The target is a PRC-barrel domain-containing protein from an unclassified Rhodococcus.

Target sequence: MLFSESIGRKVVSTTTADTVGAVGEFLVDPRSRTVAGMQIKKSKTGDALVWSGISTFGTDAVTVDSADRIVEIGTEESLSGLDGKAHRVIGKRVLSTAGVDLGTVDDVEFDPETGAITSVIVDAVSIQGSTLTGVGSYAVVLDHRDR

Starting binder sequence: NKKKKKKLKKKFIKLLDELYRLLKELRESEDEEEIDELEEEIEEVIGELEELEEDADDLDEGSFLAFRVGSNAFREFMRRRQ

Here is the predicted structure of the unmutated complex.
């Protein structure tokens, strides 16, 4: 599943059947190479959803058991240090661990069951998510050999 | 102090961009005089980044990684010339 196709997806409470928000930016943890959570838009209860708070990441909707799963990002320890533009991956410069500019992140592929980052798409080239080494304000760093 | 930290972060990112631009020029150059000039410029930029690194303890780890990767790439290029 791609980040780009998931942005704007409805977040629905299974308890009330209400739409409680919409998927915004993804928060990537480069150490575990997983989606740690998401920024959530159009929510009354907060601005972030931790990955473990998701019941199902579906193609039509992301489900939670309560609107209270959407929290203020600053109160959530598991998202500590992942907020802000530094961890926004789409459109970021990509460097190899050898210091070579590989291009720009077009998209990211993840497993909707586990949150594992499976691919980073760089200038239309799919690079394995297992190469993800760092994410920062300047660049995404991949342990990827060019050619 | 928030203003000062924001200015340090912006300066660090600007210097990283300059470092990687110069590294690209270094790799593409076949002119020994140009390579010597680029070497001096890159050493100056790395020195400035090292100074900022001491004061910018609240920079993200990925930006420090980008600096380490760029600095190592430069040292590897210079090692091959010797």
């Amino acid at each position: 599943m791609l980040f780009s196709e998931s942005i704007g997806r409805k977040v629905v409470s299974t308890t009330t059947a209400d739409t409680v928000g919409a998927v915004g930016e993804f928060l990537v943890d480069p150490r575990s190479r997983t989606v740690a959570g998401m920024q959530i838009k159009k929510s009354k209860t907060g601005d972030a959803l931790v990955w473990s708070g998701i019941s199902t990441f579906g193609t039509d909707a992301v489900t939670v058991d309560s609107a209270d799963r959407i929290v203020e990002i600053g109160t959530e320890e598991s998202l500590s240090g992942l907020d802000g533009k530094a961890h926004r991956v789409i459109g970021k410069r990509v460097l190899s661990t050898a210091g070579v500019d590989l291009g720009t992140v077009d998209d990211v592929e993840f497993d909707p069951e586990t949150g594992a980052i499976t691919s980073v798409i760089v200038d239309a080239v799919s690079i394995q998510g297992s190469t993800l080494t760092g994410v920062g304000s300047y660049a995404v760093v991949l342990d990827h050999r060019d050619r | 102090n928030k203003k000062k930290k924001k200015k340090l972060k912006k300066k660090f990112i600007k210097l990283l961009d300059e470092l990687y631009r110069l590294l690209k020029e270094l790799r593409e150059s076949e002119d020994e005089e140009e390579i010597d000039e680029l070497e001096e410029e890159i050493e100056e930029v790395i020195g400035e980044l090292e100074e900022l690194e001491e004061d910018a303890d609240d920079l993200d780890e990925g930006s420090f990684l980008a600096f380490r990767v760029g600095s190592n790439a430069f040292r590897e290029f210079m090692r091959r010339r010797q």

Every structure here, and every gain, loss or tie, is computed rather than measured.

## Mutant 1: G62F

What does G62F do in the binder's third helix?

Result: It ranks far lower than the starting design, which remains the current lead. G62 only grazes target V135 and G136, while phenylalanine rests against target P30 and V135. Despite some new contacts elsewhere, binder D60 stops packing against target G136 and S137, suggesting that the ring crowds a close fit.

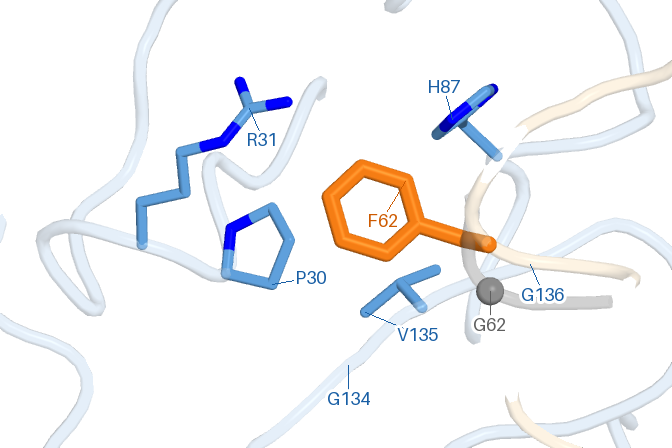
G62F near target P30, V135 and G136, with the old side chain gray, the new one orange and target residues blue. In every panel, a dashed line is a polar contact in that particular model; the text follows the consensus of the predictions, so the two can differ.

## Mutant 2: R27P

How does R27P fare in the first helix?

Result: The swap is predicted to be harmful. Arginine hydrogen-bonds to the backbone of target G99, whereas proline makes no lasting contact and may also distort the helix.

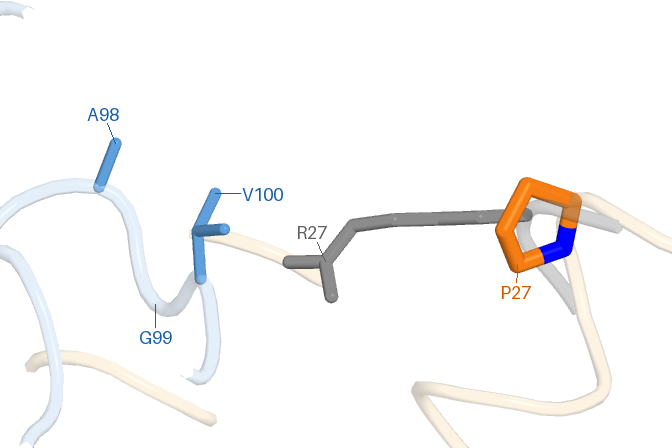
R27P beside target A98, G99 and V100.

## Mutant 3: I13H

What follows from I13H in the first helix?

Result: This mutant ranks higher and becomes the current lead. Histidine keeps isoleucine's packing against target S137 and Y138 and adds a hydrogen bond to S137. Binder D17 gains hydrogen bonds to Y138 and binder R27 reaches target V100, although binder Y20 leaves Y138 and binder S63 loses its bond to the S137 backbone. A flat ring may suit this target loop.

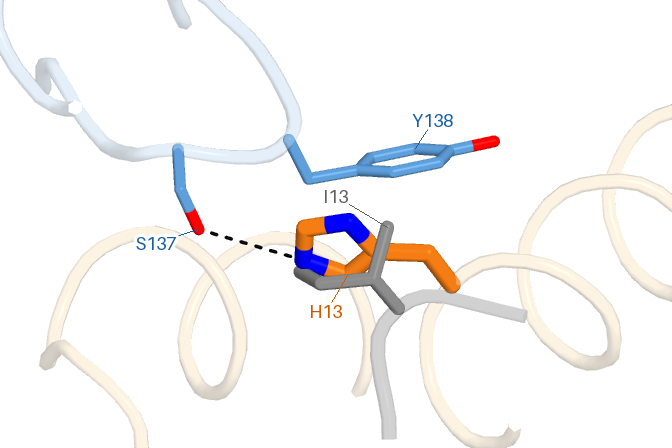
I13H beside target S137 and Y138.

## Mutant 4: G62Q and L65Y

What happens when the third helix takes G62Q and L65Y?

Result: The pair is inferior by the score. Glutamine lies against target V135 and G136, and tyrosine keeps leucine's contact with target V141 while hydrogen-bonding to target T133. As with G62F, however, binder D60 no longer packs against target S137. Crowding at position 62 is plausible, but either swap could be responsible.

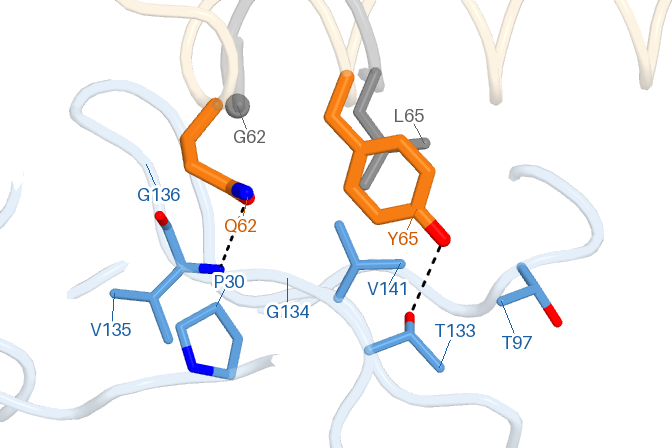
G62Q and L65Y near target T133, V135, G136 and V141.

## Mutant 5: H13K and D55Q

How do H13K and, in the second helix, D55Q compare with the current lead?

Result: Together they are predicted to diminish binding. Lysine still touches target Y138 but gives up histidine's packing and hydrogen bond with target S137. Neither residue at binder position 55 holds a target contact, so the flexible lysine is the likelier cause, though it is not tested alone.

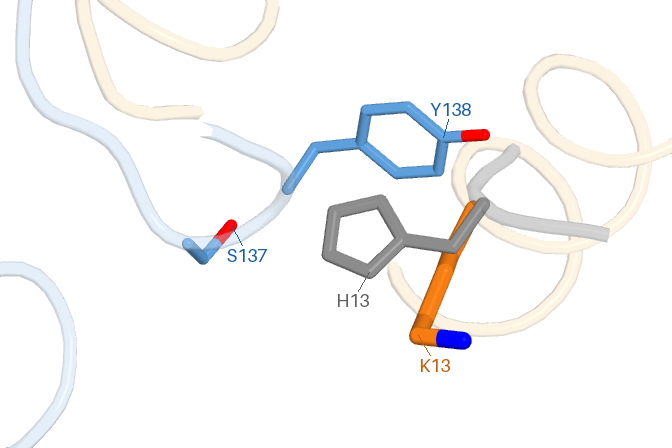
H13K beside target S137 and Y138.

## Mutant 6: K9L and R27Y

What comes of K9L with R27Y, both in the first helix?

Result: The mutant ranks lower. Binder position 9 only brushes target S137 before and after. Tyrosine hydrogen-bonds to the backbone of target A98 instead of G99 and lacks arginine's contact with target V100. Losing that nonpolar contact may matter, though K9L could contribute.

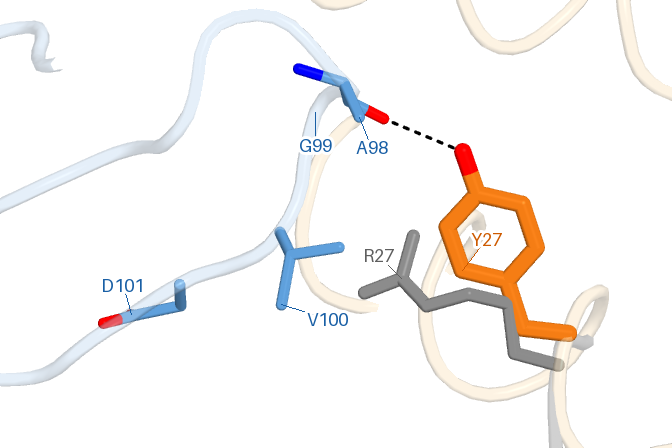
R27Y near target A98, G99 and V100.

## Mutant 7: H13N

What is the effect of H13N?

Result: It is predicted to be very harmful. Asparagine keeps the hydrogen bond to target S137 and still touches target Y138, but no longer packs against S137. Binder D60 also loses its packing on S137, and binder A66 leaves Y138. Histidine's value therefore seems to lie more in its ring than in its hydrogen bond.

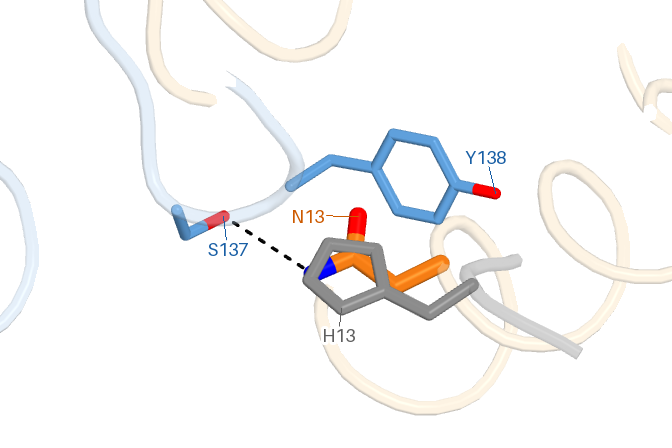
H13N beside target S137 and Y138.

## Mutant 8: L16S and L65I

How does L16S in the first helix combine with L65I in the third?

Result: The combination ranks lower. Serine still meets target Y138, though with less nonpolar surface than leucine, and isoleucine adds target G134 to the existing V141 contact. Binder D60 loses both its hydrogen bonds and its packing with target S137, which may outweigh new packing elsewhere. The two swaps' effects cannot be separated.

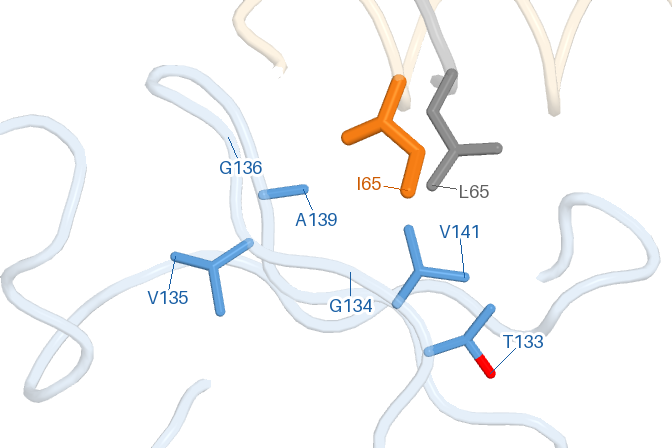
L65I near target G134 and V141.

## Mutant 9: R27N and L65V

What do R27N and L65V do together?

Result: By the score, this mutant is far inferior. In the current lead, R27 reaches target G99 and V100, and L65 rests on target V141. Shorter side chains might fall short of both patches, but the mutant's position on the target is too uncertain to show this.

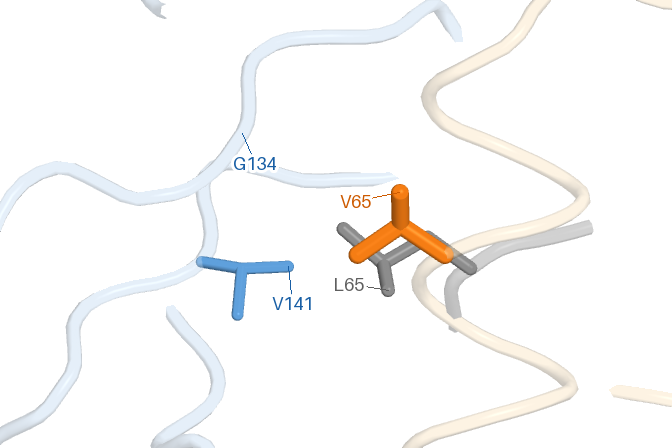
L65V near target G134 and V141.

## Mutant 10: R27T and A73P

How does R27T fare alongside A73P in the third helix?

Result: The pair is predicted to diminish binding sharply. Threonine lacks the reach that brings arginine to target G99 and V100, and proline may disrupt the helix where A73 skims target A98 and G99. No reliable binding arrangement emerges, so both explanations are tentative.

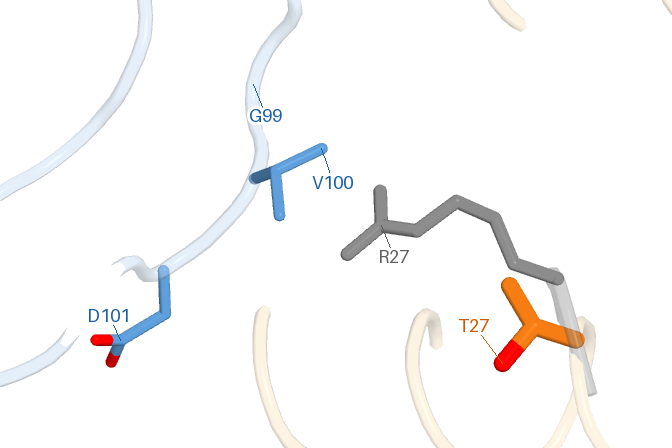
R27T, laid onto the earlier design's pose, near target G99 and V100.

## Mutant 11: A66G

What does A66G change in the third helix?

Result: This swap ranks far lower. Alanine's methyl group sits against target Y138. Glycine removes that group and tends to loosen helices, either of which could explain the drop. The mutant cannot be placed on the target with confidence, so its contacts are unknown.

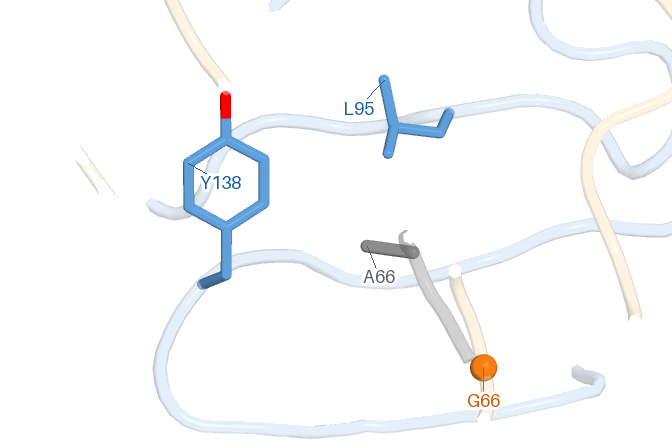
A66G, laid onto the earlier design's pose, near target L95 and Y138.

## Mutant 12: K7R and Y20F

What happens with K7R and Y20F in the first helix?

Result: The swaps are predicted to be harmless but bring no gain, and neither is kept. Binder position 7 has no persistent target contact either way. Phenylalanine retains tyrosine's packing on target L95 and G99 and also touches target Y138, suggesting that the hydroxyl is dispensable.

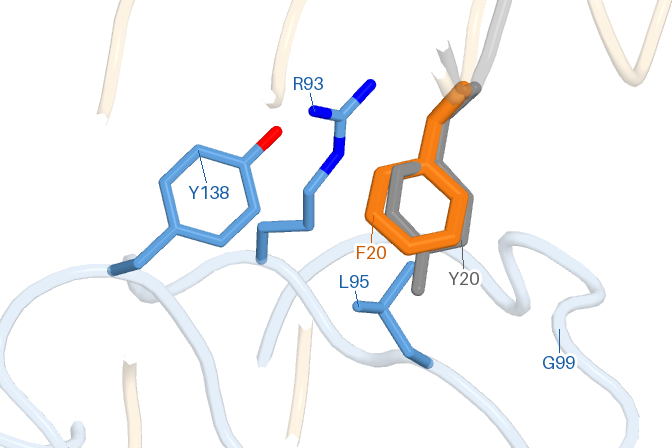
Y20F near target L95, G99 and Y138.

## Mutant 13: H13F and S63T

How does H13F combine with S63T in the third helix?

Result: The pair is predicted to boost binding, and both swaps enter the current lead. Phenylalanine packs against target S137 and Y138 without histidine's hydrogen bond. Where serine bonded to S137, threonine bonds to the backbone of both S137 and Y138. It also packs against Y138, perhaps helped by its extra methyl group, while binder A66 loses that contact. This comparison alone cannot assign the credit.

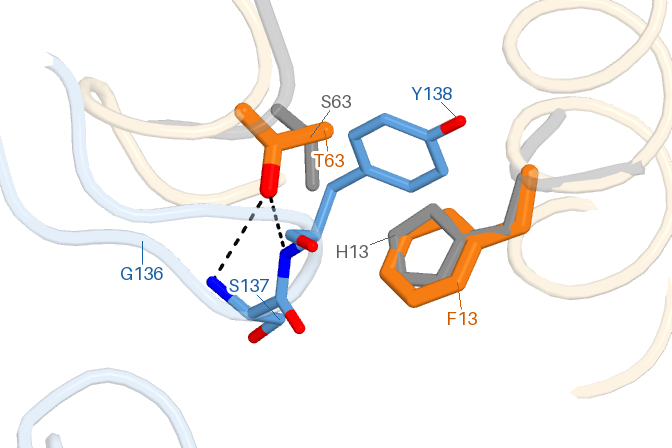
H13F and S63T beside target S137 and Y138.

## Mutant 14: D17Y

What is the effect of D17Y in the first helix?

Result: It ranks lower than the current lead. Aspartate forms a salt bridge with target R93 and both hydrogen-bonds to and packs against target Y138. Tyrosine keeps only a backbone hydrogen bond with Y138. A short acidic side chain probably suits the positive charge of R93 better than a large neutral ring.

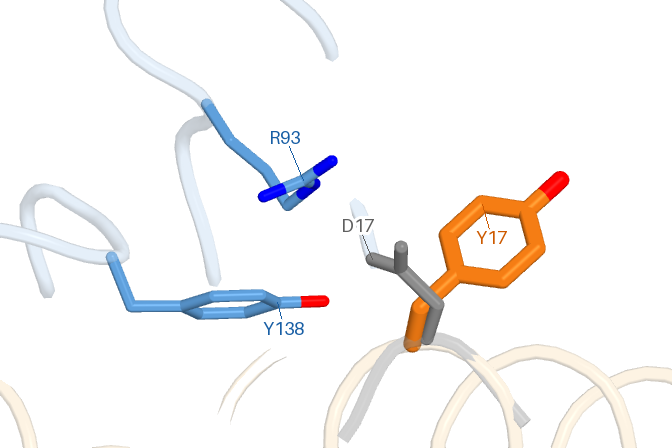
D17Y beside target R93 and Y138.

## Mutant 15: R27F

How does R27F compare?

Result: The ranking is essentially unchanged, and R27 stays. Phenylalanine loses the hydrogen bond to target G99 but keeps contact with target V100, which tyrosine did not. The bond thus appears optional when a side chain can cover V100.

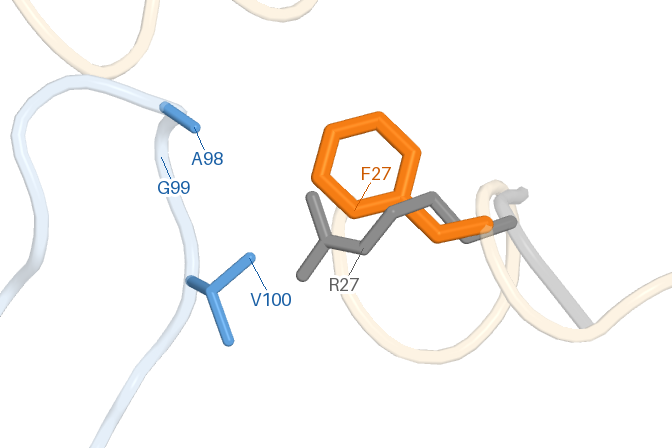
R27F near target G99 and V100.

## Mutant 16: F13H

What does F13H do with T63 in place?

Result: The swap is predicted to be neutral, so F13 stays. Histidine regains its hydrogen bond to target S137, and both rings pack against target S137 and Y138. Since either ring serves about equally, the gain in mutant 13 probably comes mainly from S63T.

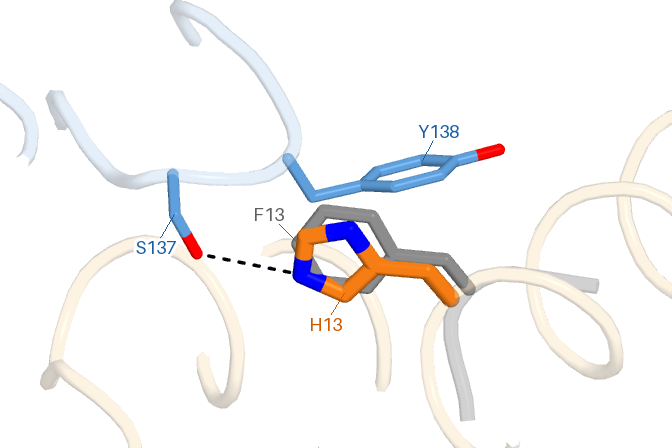
F13H beside target S137 and Y138.

## Mutant 17: K9V and Y20F

What comes of pairing K9V with Y20F?

Result: The mutant ranks about level with the current lead, and neither swap is kept. Valine gives up lysine's faint touch on target S137. Phenylalanine again holds target L95 and G99 and adds target Y138, with no evident benefit.

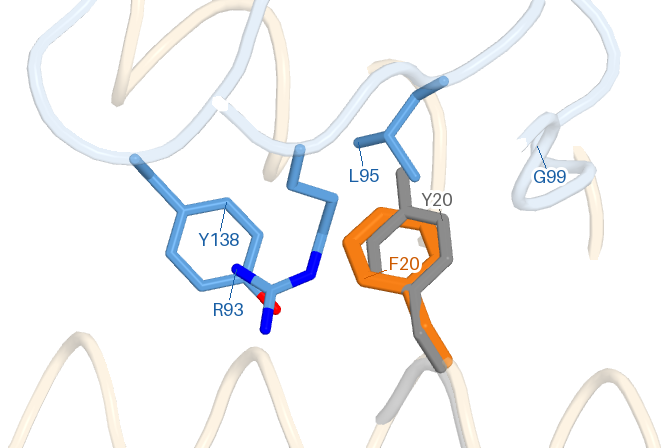
Y20F near target L95, G99 and Y138.

## What the predictions favor

The best design overall is mutant 13, which differs from the start by I13F and S63T. It ranks far higher than the starting design, and its interface is predicted with confidence.

Final binder sequence: NKKKKKKLKKKFFKLLDELYRLLKELRESEDEEEIDELEEEIEEVIGELEELEEDADDLDEGTFLAFRVGSNAFREFMRRRQ

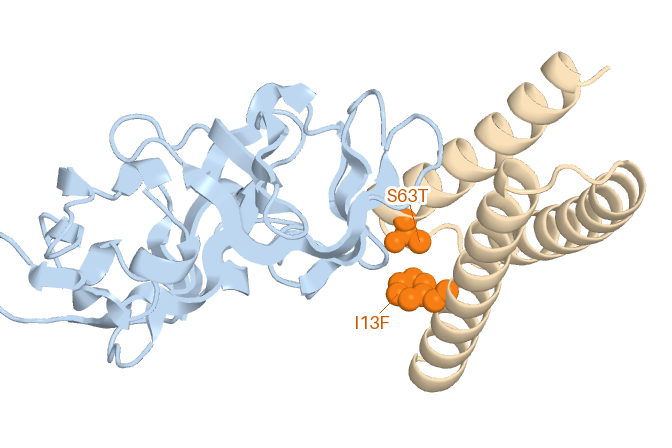
The whole final complex, with the target pale blue, the binder pale orange and the changed side chains, I13F and S63T, as orange spheres.

The predictions favor a binder that closely surrounds the target loop at S137 and Y138. That means a ring, phenylalanine or histidine, at binder position 13 and threonine at 63 to bond with the loop's backbone. Binder L16 lies against Y138, D60 hydrogen-bonds to S137, and the acidic D17 links Y138 with target R93.

Beside this loop, the modelled interface is largely nonpolar. Tyrosine or phenylalanine at binder position 20 covers target L95 and G99, and arginine or phenylalanine at 27 reaches target V100. Binder L65 meets target T133 and V141, and binder V69 meets target T97. Leucine remains the safest choice at 65, though its replacements are only tried alongside other swaps.

In the binder, the predictions argue against bulk at 62, glycine at 66, proline in the contacting helices, asparagine and probably lysine at 13, and a neutral ring in place of D17. Extra contacts alone do not assure a higher rank, especially when D60 loses its hold on target S137.